# Designing a minibinder against NusB

The target is the transcription antitermination protein NusB from Thiohalophilus.

Target sequence: MKSSSRSRARRLAMQGLYEWQLSGNTIDKIIGQYAVDQQMRNVDEAYFRELSNGVAEHSDELDQSITAYITRPYDEIDPVEKAVLRLGAFELKFKPEVPYRVIINEAVELAKTFGAEASHKFINGVMDKLAAELRGIEMQAHKSKKF

Starting binder sequence: SKKMVIIVLLKFIGELNGLDEDAAEDTLKFLEKKAKEVEDYKEAAKLAKKALAVLKEYIKNKDSGDEELVEELKEKIKEGIKEAKKLVQKLEKQ

Predicted structure:
């Protein structure tokens, strides 16, 4: 399966957000380091910057949405999983032109690639609930097509 | 530091998943150089060296028509990714 330039942007944003979550560095500094690196090859750089800045700017709001649908304390969530959830929540909330099924699939794929063995099941469950909250009209329209 | 080792490992995992031989080789060179100076990098460098060797063999054979070998090499790449992820999780708990 070929990875799109937007899929690669999501991967780099997840990596940058992981670093941001664990360091004292600003997101601007992290983006700057990534922007001059060879890993930007075949990456939608504008989308990478939008995702990274957007999550950092809205992190409190995104975390509030995420914590409604988890049963573990947020500080016990694996840092990779946390970065994936923040990224997915941002796209669900602020990128209405991206279909919710694409956002969920991309989040699950990141969890499969970078997360622990069970991470993708956890991510899928939380993302389904986030989508129901944030994309309810779109989800109802999709269900109506099935019938 | 251990956080920096984790960041480099995540980069390497992405490069293996994308089958990017050149990028993975550059990351291995970085890990090997750092492993000479910082003990924390030695396990990562060892894992990366093993995984890159498998990736190179896959790239060499992917168009050979030997479907059984190609599938075997793909599975070994996935196992290398799994081993790298285990090291990330180990380091996160230290």
């Amino acid at each position: 399966m070929k990875s799109s330039s937007r899929s690669r942007a999501r991967r780099l944003a997840m990596q940058g957000l992981y670093e941001w979550q664990l360091s004292g560095n600003t997101i601007d500094k992290i983006i700057g380091q990534y922007a001059v690196d060879q890993q930007m090859r075949n990456v939608d750089e504008a989308y990478f910057r939008e995702l990274s800045n957007g999550v950092a700017e809205h992190s409190d709001e995104l975390d509030q949405s995420i914590t409604a649908y988890i049963t573990r304390p947020y500080d016990e969530i694996d840092p990779v999983e946390k970065a994936v959830l923040r990224l997915g929540a941002f796209e669900l909330k602020f990128k209405p032109e991206v279909p919710y099924r694409v956002i969920i699939n991309e989040a699950v794929e990141l969890a499969k690639t970078f997360g622990a063995e069970a991470s993708h099941k956890f991510i899928n469950g939380v993302m389904d609930k986030l989508a129901a909250e944030l994309r309810g009209i779109e989800m109802q329209a999709h269900k109506s097509k099935k019938f | 530091s251990k956080k920096m080792v984790i960041i480099v490992l995540l980069k390497f995992i992405g490069e293996l998943n994308g089958l990017d031989e050149d990028a993975a080789e550059d990351t291995l060179k970085f890990l090997e150089k750092k492993a000479k100076e910082v003990e924390d990098y030695k396990e990562a460098a060892k894992l990366a060296k093993k995984a890159l060797a498998v990736l190179k063999e896959y790239i060499k054979n992917k168009d050979s028509g030997d479907e059984e070998l190609v599938e075997e090499l793909k599975e070994k790449i996935k196992e290398g990714i799994k081993e790298a992820k285990k090291l990330v999780q180990k380091l996160e708990k230290q």

Every structure here is computed, and every outcome comes from comparing predicted interfaces rather than from measurement.

## K11->Q and E92->F

Q: How would binding to the target shift if the binder took on K11->Q and E92->F?

A: It is predicted to weaken greatly. In the starting design, K11 on helix 1 forms a salt bridge with target D37, while E92 on helix 4 hydrogen-bonds to target Y18 and rests against P79. The mutant cannot be placed reliably on the target. Glutamine lacks the charge and phenylalanine the hydrogen-bonding group, so either could be responsible. The starting sequence remains the working design.

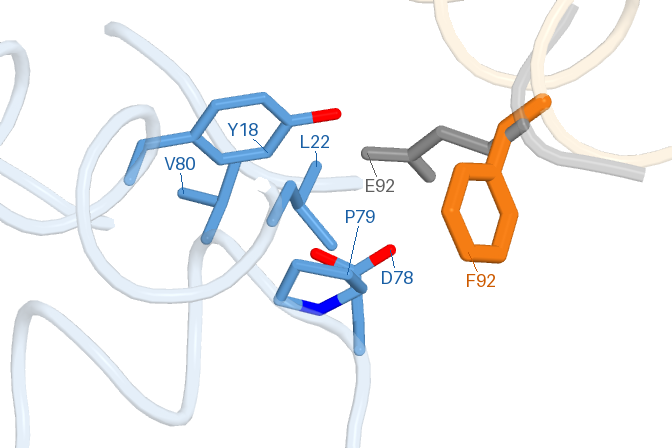
Binder E92->F is overlaid on the earlier pose near target Y18, D78 and P79, with the old side chain gray, the new one orange and target residues blue. Here and below, any dashes link polar atoms that lie close in one sampled model; a bond that most other predictions lack is treated as absent in the text.

## L10->Y and D26->E

Q: Is binding impaired by L10->Y and D26->E?

A: Yes, the prediction is severely impaired binding, with no dependable bound arrangement. Binder L10 on helix 1 lies against target Y18 and V80, whereas D26 on helix 2 only grazes target Q38. A larger, more polar tyrosine may fit poorly in leucine's place, though the two effects cannot be separated. Neither mutation is kept.

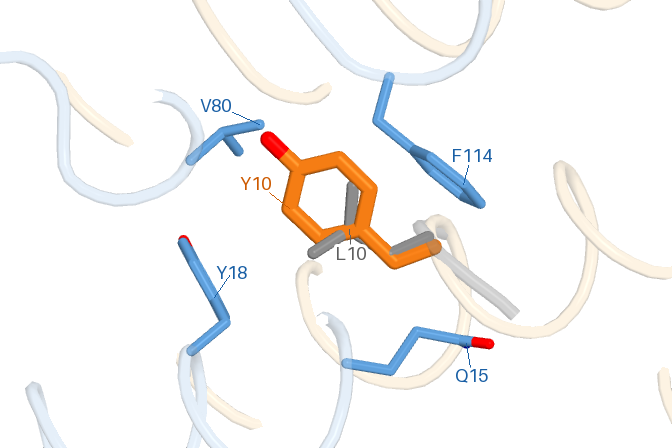
Binder L10->Y is shown with target Q15, Y18, V80 and F114.

## K85->D

Q: Which direction does affinity for the target move with K85->D?

A: Sharply downward, as modelled. Binder K85 on helix 4 hydrogen-bonds to the backbone of target K112 and G115 and lies along F114 and G115. The mutant has no convincing placement, plausibly because aspartate is shorter and cannot donate hydrogen bonds to backbone oxygens. K85 stays.

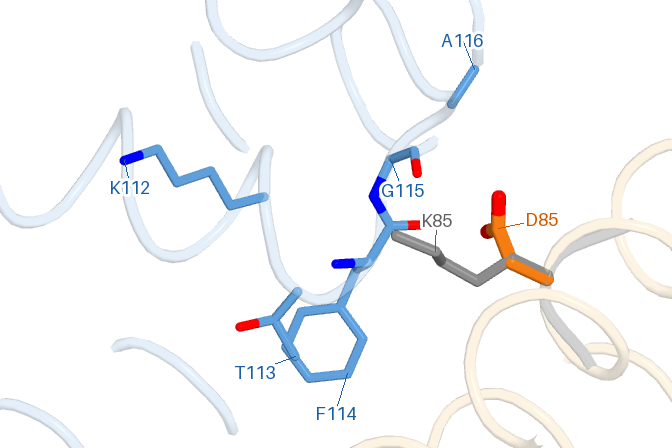
Binder K85->D is overlaid on the earlier pose beside target K112, F114 and G115.

## K11->Y

Q: Does K11->Y leave the binder binding better or worse than the working design?

A: Much worse, by prediction. This mutation alone removes the charge that pairs with target D37, and no reliable complex emerges. With the earlier glutamine mutant, this suggests that the salt bridge matters here, although tyrosine's bulk could also interfere. K11 is retained.

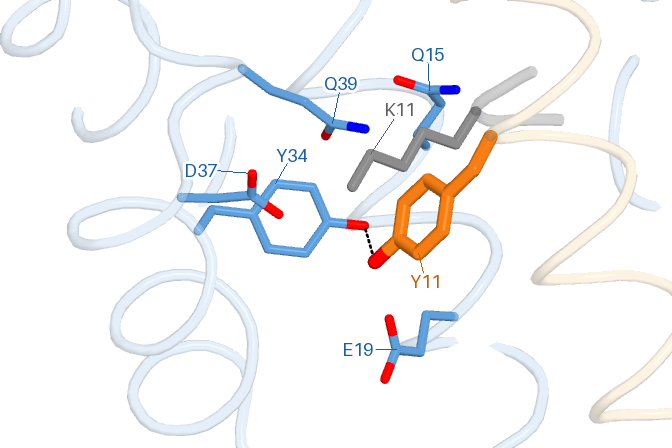
Binder K11->Y appears among target Q15, E19, Y34 and D37.

## G18->E and K82->E

Q: True or false: G18->E with K82->E makes a weaker binder.

A: False, it is predicted to become a stronger one. Binder G18 on helix 1 has no steady partner, but E18 hydrogen-bonds to target S3 and forms a salt bridge with R8. Position 82 on helix 4 makes no lasting target contact before or after. E18 is therefore the likelier contributor, though it is not tested alone. Both mutations enter the working design.

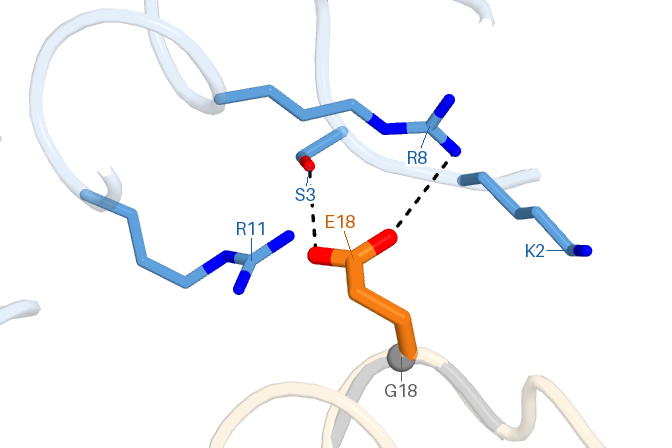
Binder G18->E is shown near target K2, S3, R8 and R11.

## K3->R

Q: How would binding shift if the binder took on K3->R?

A: It is expected to stay about the same. At this helix 1 position, lysine and arginine both touch target L22 and hydrogen-bond to its backbone. One long, positive side chain seems to serve as well as the other, and the working design keeps K3.

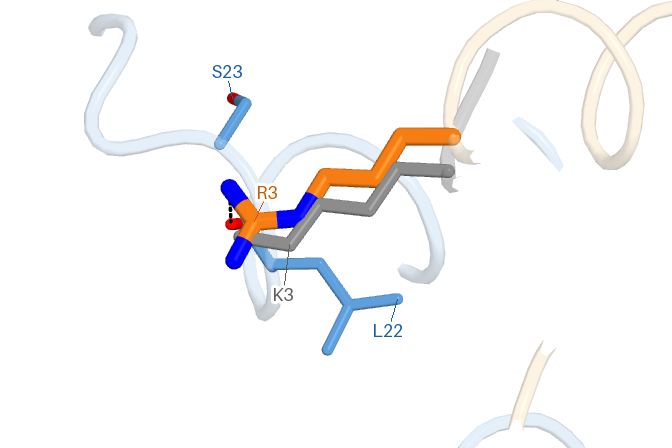
Binder K3->R is drawn beside target L22 and S23.

## I13->T and K85->E

Q: Is binding impaired by I13->T and K85->E?

A: Yes, heavily in the prediction, which leaves the binder's placement uncertain. Binder I13 on helix 1 nestles against target T113 and F114, and threonine offers less nonpolar surface. Glutamate at 85, like aspartate earlier, cannot replace lysine's hydrogen bonds to the target backbone. Either loss may matter, and both mutations are dropped.

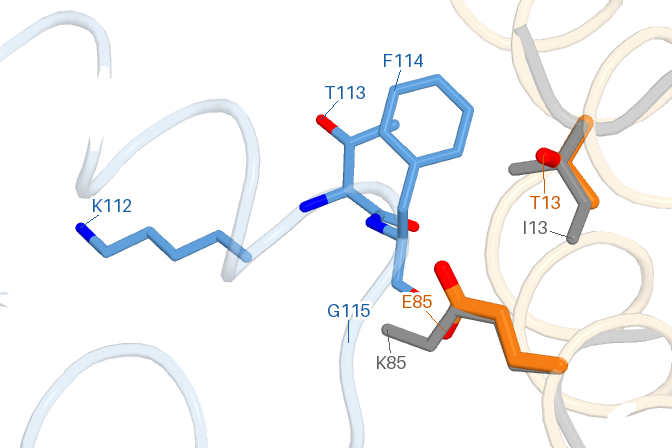
Binder K85->E and I13->T are overlaid on the earlier pose with target K112, T113, F114 and G115.

## G14->Y and E18->S

Q: Which way does affinity move with G14->Y and E18->S?

A: Predicted affinity falls steeply, and no trustworthy complex is found. Binder G14 on helix 1 just brushes target R11 and F114, so a tyrosine ring may crowd that spot. Serine at 18 also gives up the charge that pairs with target R8. The working design is unchanged.

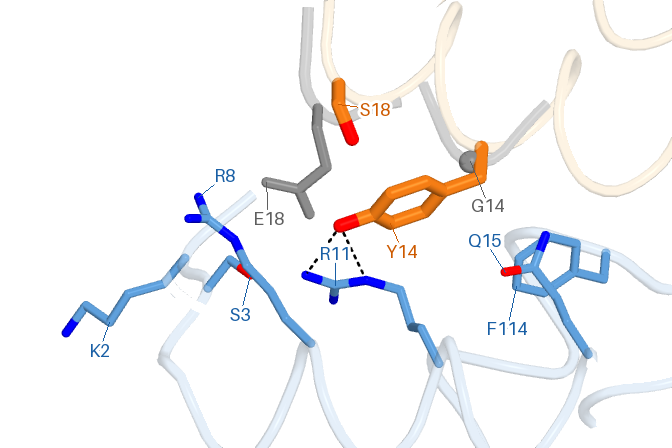
Binder G14->Y and E18->S appear with target S3, R8, R11 and F114.

## L10->Q and E15->P

Q: Is binding better or worse than in the working design with L10->Q and E15->P?

A: Worse, as computed. Binder L10 touches target Y18, V80 and F114. Q10 keeps Y18 and adds a backbone hydrogen bond with target Q15, but loses V80 and F114. Binder P15 meets target Q39, where E15 had no steady partner. Elsewhere, binder K11 gains contact with target Y34, and binder K85 bonds to the backbone of target T113, which binder I13 no longer touches.

The additions apparently fail to offset the lost nonpolar contact, and proline may also strain helix 1. Neither mutation is kept.

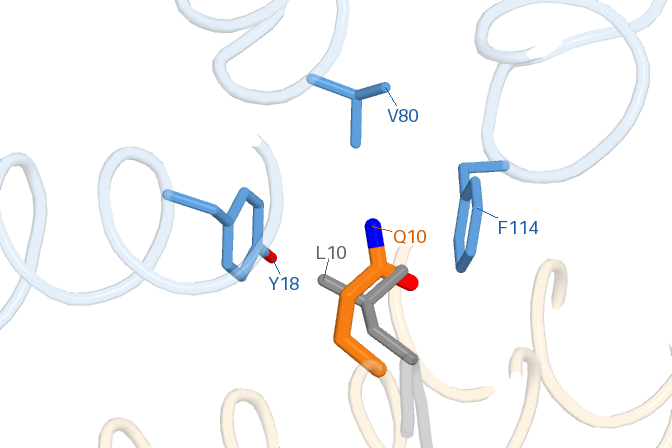
Binder L10->Q is shown against target Y18, V80 and F114.

## G14->E and E18->D

Q: True or false: G14->E with E18->D weakens binding.

A: True, predicted binding is far weaker, with no well-defined bound position. Aspartate preserves the charge at binder position 18 but may be too short to reach target S3 and R8. Glutamate at 14 adds bulk and charge close to target F114, which may outweigh any attraction to R11. Both are set aside.

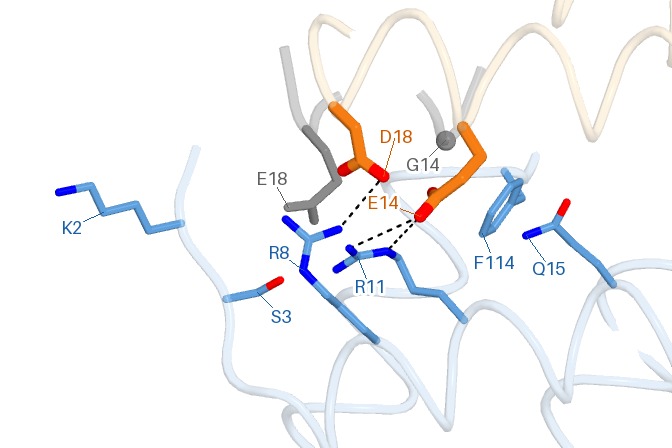
Binder E18->D and G14->E are drawn with target S3, R8, R11 and F114.

## I7->W and Q89->R

Q: How would binding shift with I7->W and Q89->R?

A: It is expected to weaken drastically. Binder I7 on helix 1 sits against target Y18 and E19, and Q89 on helix 4 touches target A116. Both replacements are larger and could crowd the interface, but without a reliable model of the complex, contacts cannot show which is responsible. The pair is not adopted.

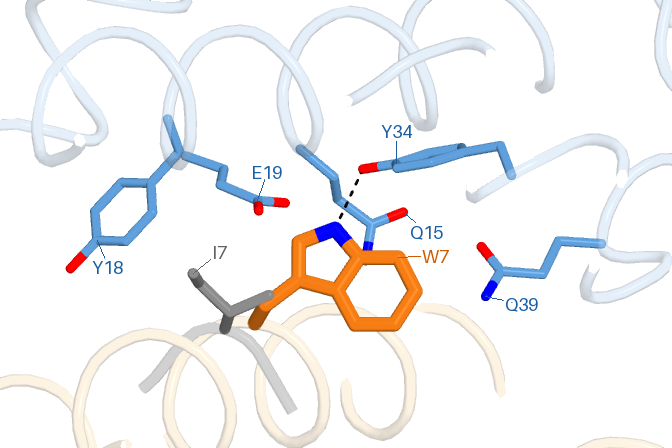
Binder I7->W appears among target Q15, Y18, E19 and Y34.

## D26->K and Q89->R

Q: Is binding impaired by D26->K and Q89->R?

A: Not at all; it is predicted to be enhanced. Binder D26 has no steady contact in the working design, while K26 hydrogen-bonds to target Q38. Where Q89 simply touched target A116, R89 forms a salt bridge with D78, hydrogen-bonds to the F114 backbone and lies against G115. Long, positive side chains appear to suit these oxygen-bearing partners.

Both mutations are carried forward, though their shares of the gain are unknown. Since R89 is tolerated here, tryptophan at 7 becomes the likelier problem in the previous mutant.

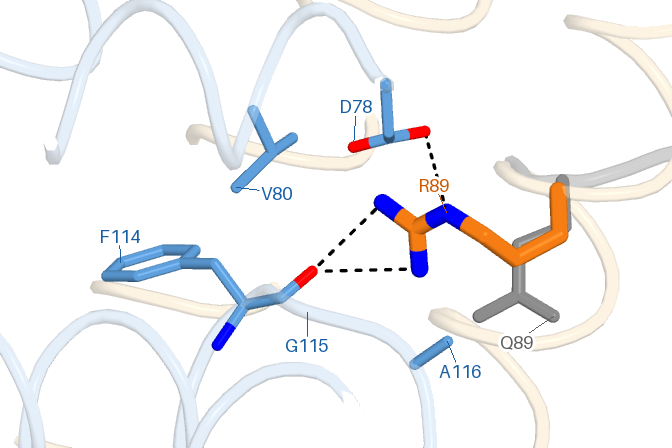
Binder Q89->R is shown with target D78, F114, G115 and A116.

## I6->A

Q: Which direction does affinity move with I6->A?

A: Strongly upward, by prediction. Binder I6 on helix 1 presses against target Y18, which A6 hardly reaches. Other binder residues gain contacts: I7 meets target L22, L10 meets target M14, and R89 hydrogen-bonds to the backbone of target G115. Trimming the branched side chain may let the surfaces settle closer, and alanine also favors a helix. A6 joins the working design.

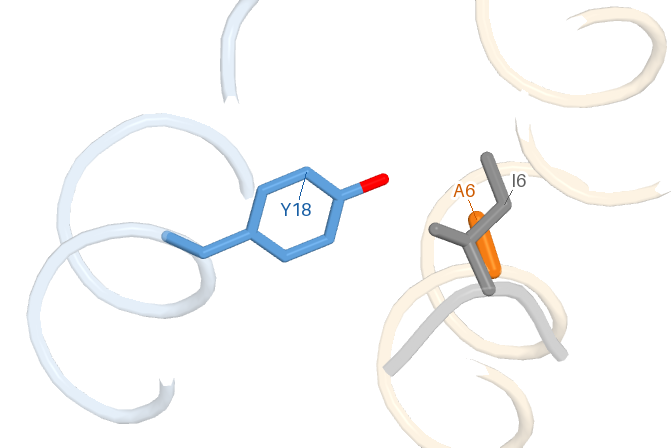
Binder I6->A is drawn next to target Y18.

## L10->H and R89->E

Q: Do L10->H and R89->E leave binding better or worse than in the working design?

A: Far worse, as modelled. Binder L10 contacts target M14, Q15, Y18 and F114, but H10 retains only Y18. E89 loses arginine's salt bridge to target D78 and its hydrogen bonds to the target backbone, merely skimming A116. Binder K85 also loses touch with target T113. Poorer packing and the charge reversal near D78 could both contribute, and neither mutation is kept.

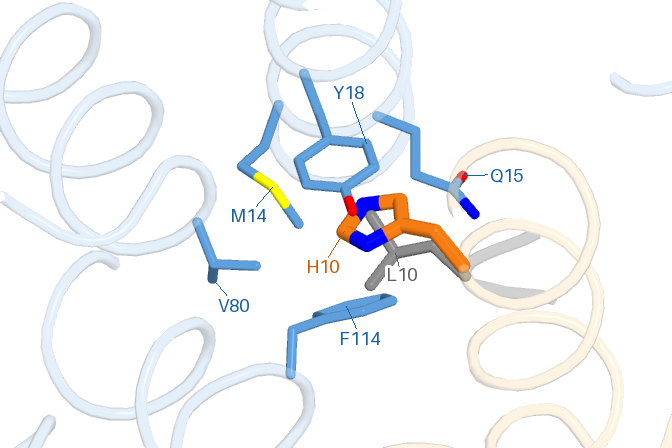
Binder L10->H appears with target M14, Q15, Y18 and F114.

## L10->T and I13->R

Q: True or false: L10->T with I13->R makes a weaker binder.

A: True, it is predicted to be much weaker. Binder T10 still touches target Y18 and F114 but no longer reaches M14 or Q15. R13 keeps isoleucine's contact with target F114 and adds hydrogen bonds to the T113 and F114 backbone, while binder E18 gains contact with target R11. These gains may not repay the loss of leucine's nonpolar surface, or arginine may carry its own cost. The working design stands.

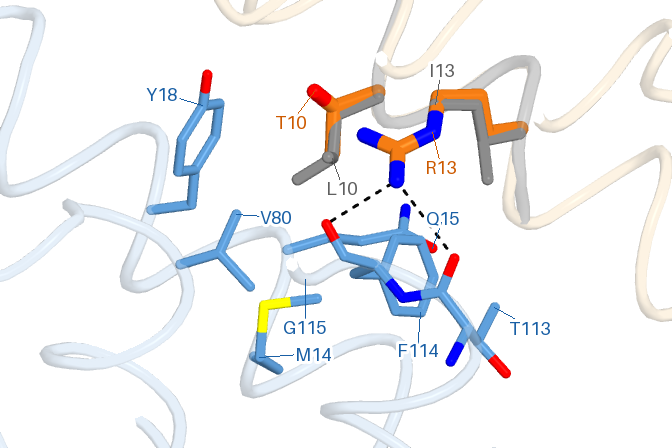
Binder L10->T and I13->R are shown with target M14, Y18, T113 and F114.

## G14->Q and N17->Y

Q: How would binding shift if the binder took on G14->Q and N17->Y?

A: It is predicted to weaken. Binder Q14 rests against target R11 and F114, which glycine only grazed. Y17, a turn further along helix 1, keeps asparagine's contact with target T113 and adds R11. However, binder E18 loses its hydrogen bond to target S3, and R89 loses its bond to the target G115 backbone. The added bulk may nudge the surfaces out of alignment. Neither mutation is adopted.

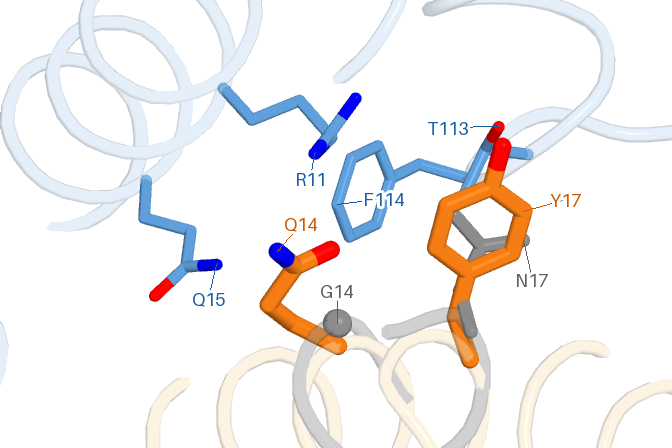
Binder G14->Q and N17->Y are drawn with target R11, Q15, T113 and F114.

## The design with I6->A, G18->E, D26->K, K82->E and Q89->R

The best design overall carries these five mutations. Its interface is modelled with confidence, and it is predicted to bind far better than the starting design.

Final binder sequence: SKKMVAIVLLKFIGELNELDEDAAEKTLKFLEKKAKEVEDYKEAAKLAKKALAVLKEYIKNKDSGDEELVEELKEKIKEGIEEAKKLVRKLEKQ

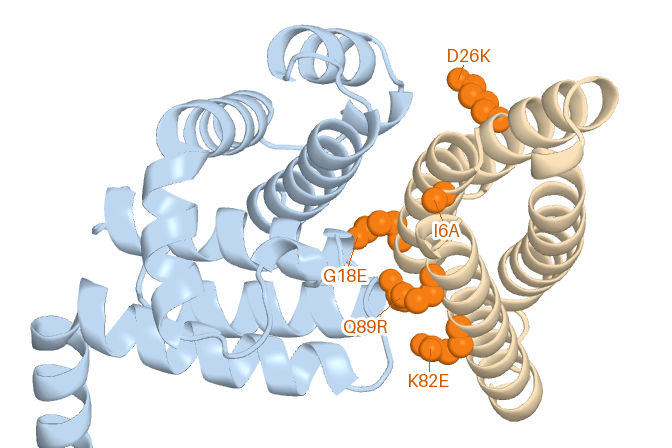
The whole final complex is shown with the target pale blue, the binder pale orange and the side chains that differ from the start as orange spheres.

## What this target wants from a binder

The predictions favor a core of medium-sized nonpolar side chains on binder helix 1. I7 lies against target Y18, E19 and L22, L10 against M14, Q15, Y18 and F114, and I13 against F114. Small residues suit the neighboring binder positions: alanine at 6, which is tested alone, and probably glycine at 14.

Around this core, they favor long, charged side chains. Binder E18 pairs with target R8 and R11, and K26 reaches target Q38. On helix 4, K85 and R89 hydrogen-bond to the target backbone between K112 and G115, R89 pairs with target D78, and E92 hydrogen-bonds to target Y18. Binder K11 is also worth keeping, although its early salt bridge is not among the final contacts.

The predictions argue most directly against aspartate at binder position 85 and tyrosine at 11. With less certainty, because those mutations come in pairs, they also disfavor replacing L10 or I13, enlarging positions 7 or 14, shortening E18 and placing an acid at 89. New contacts seem to help only when the nonpolar core and its surrounding hydrogen bonds stay intact.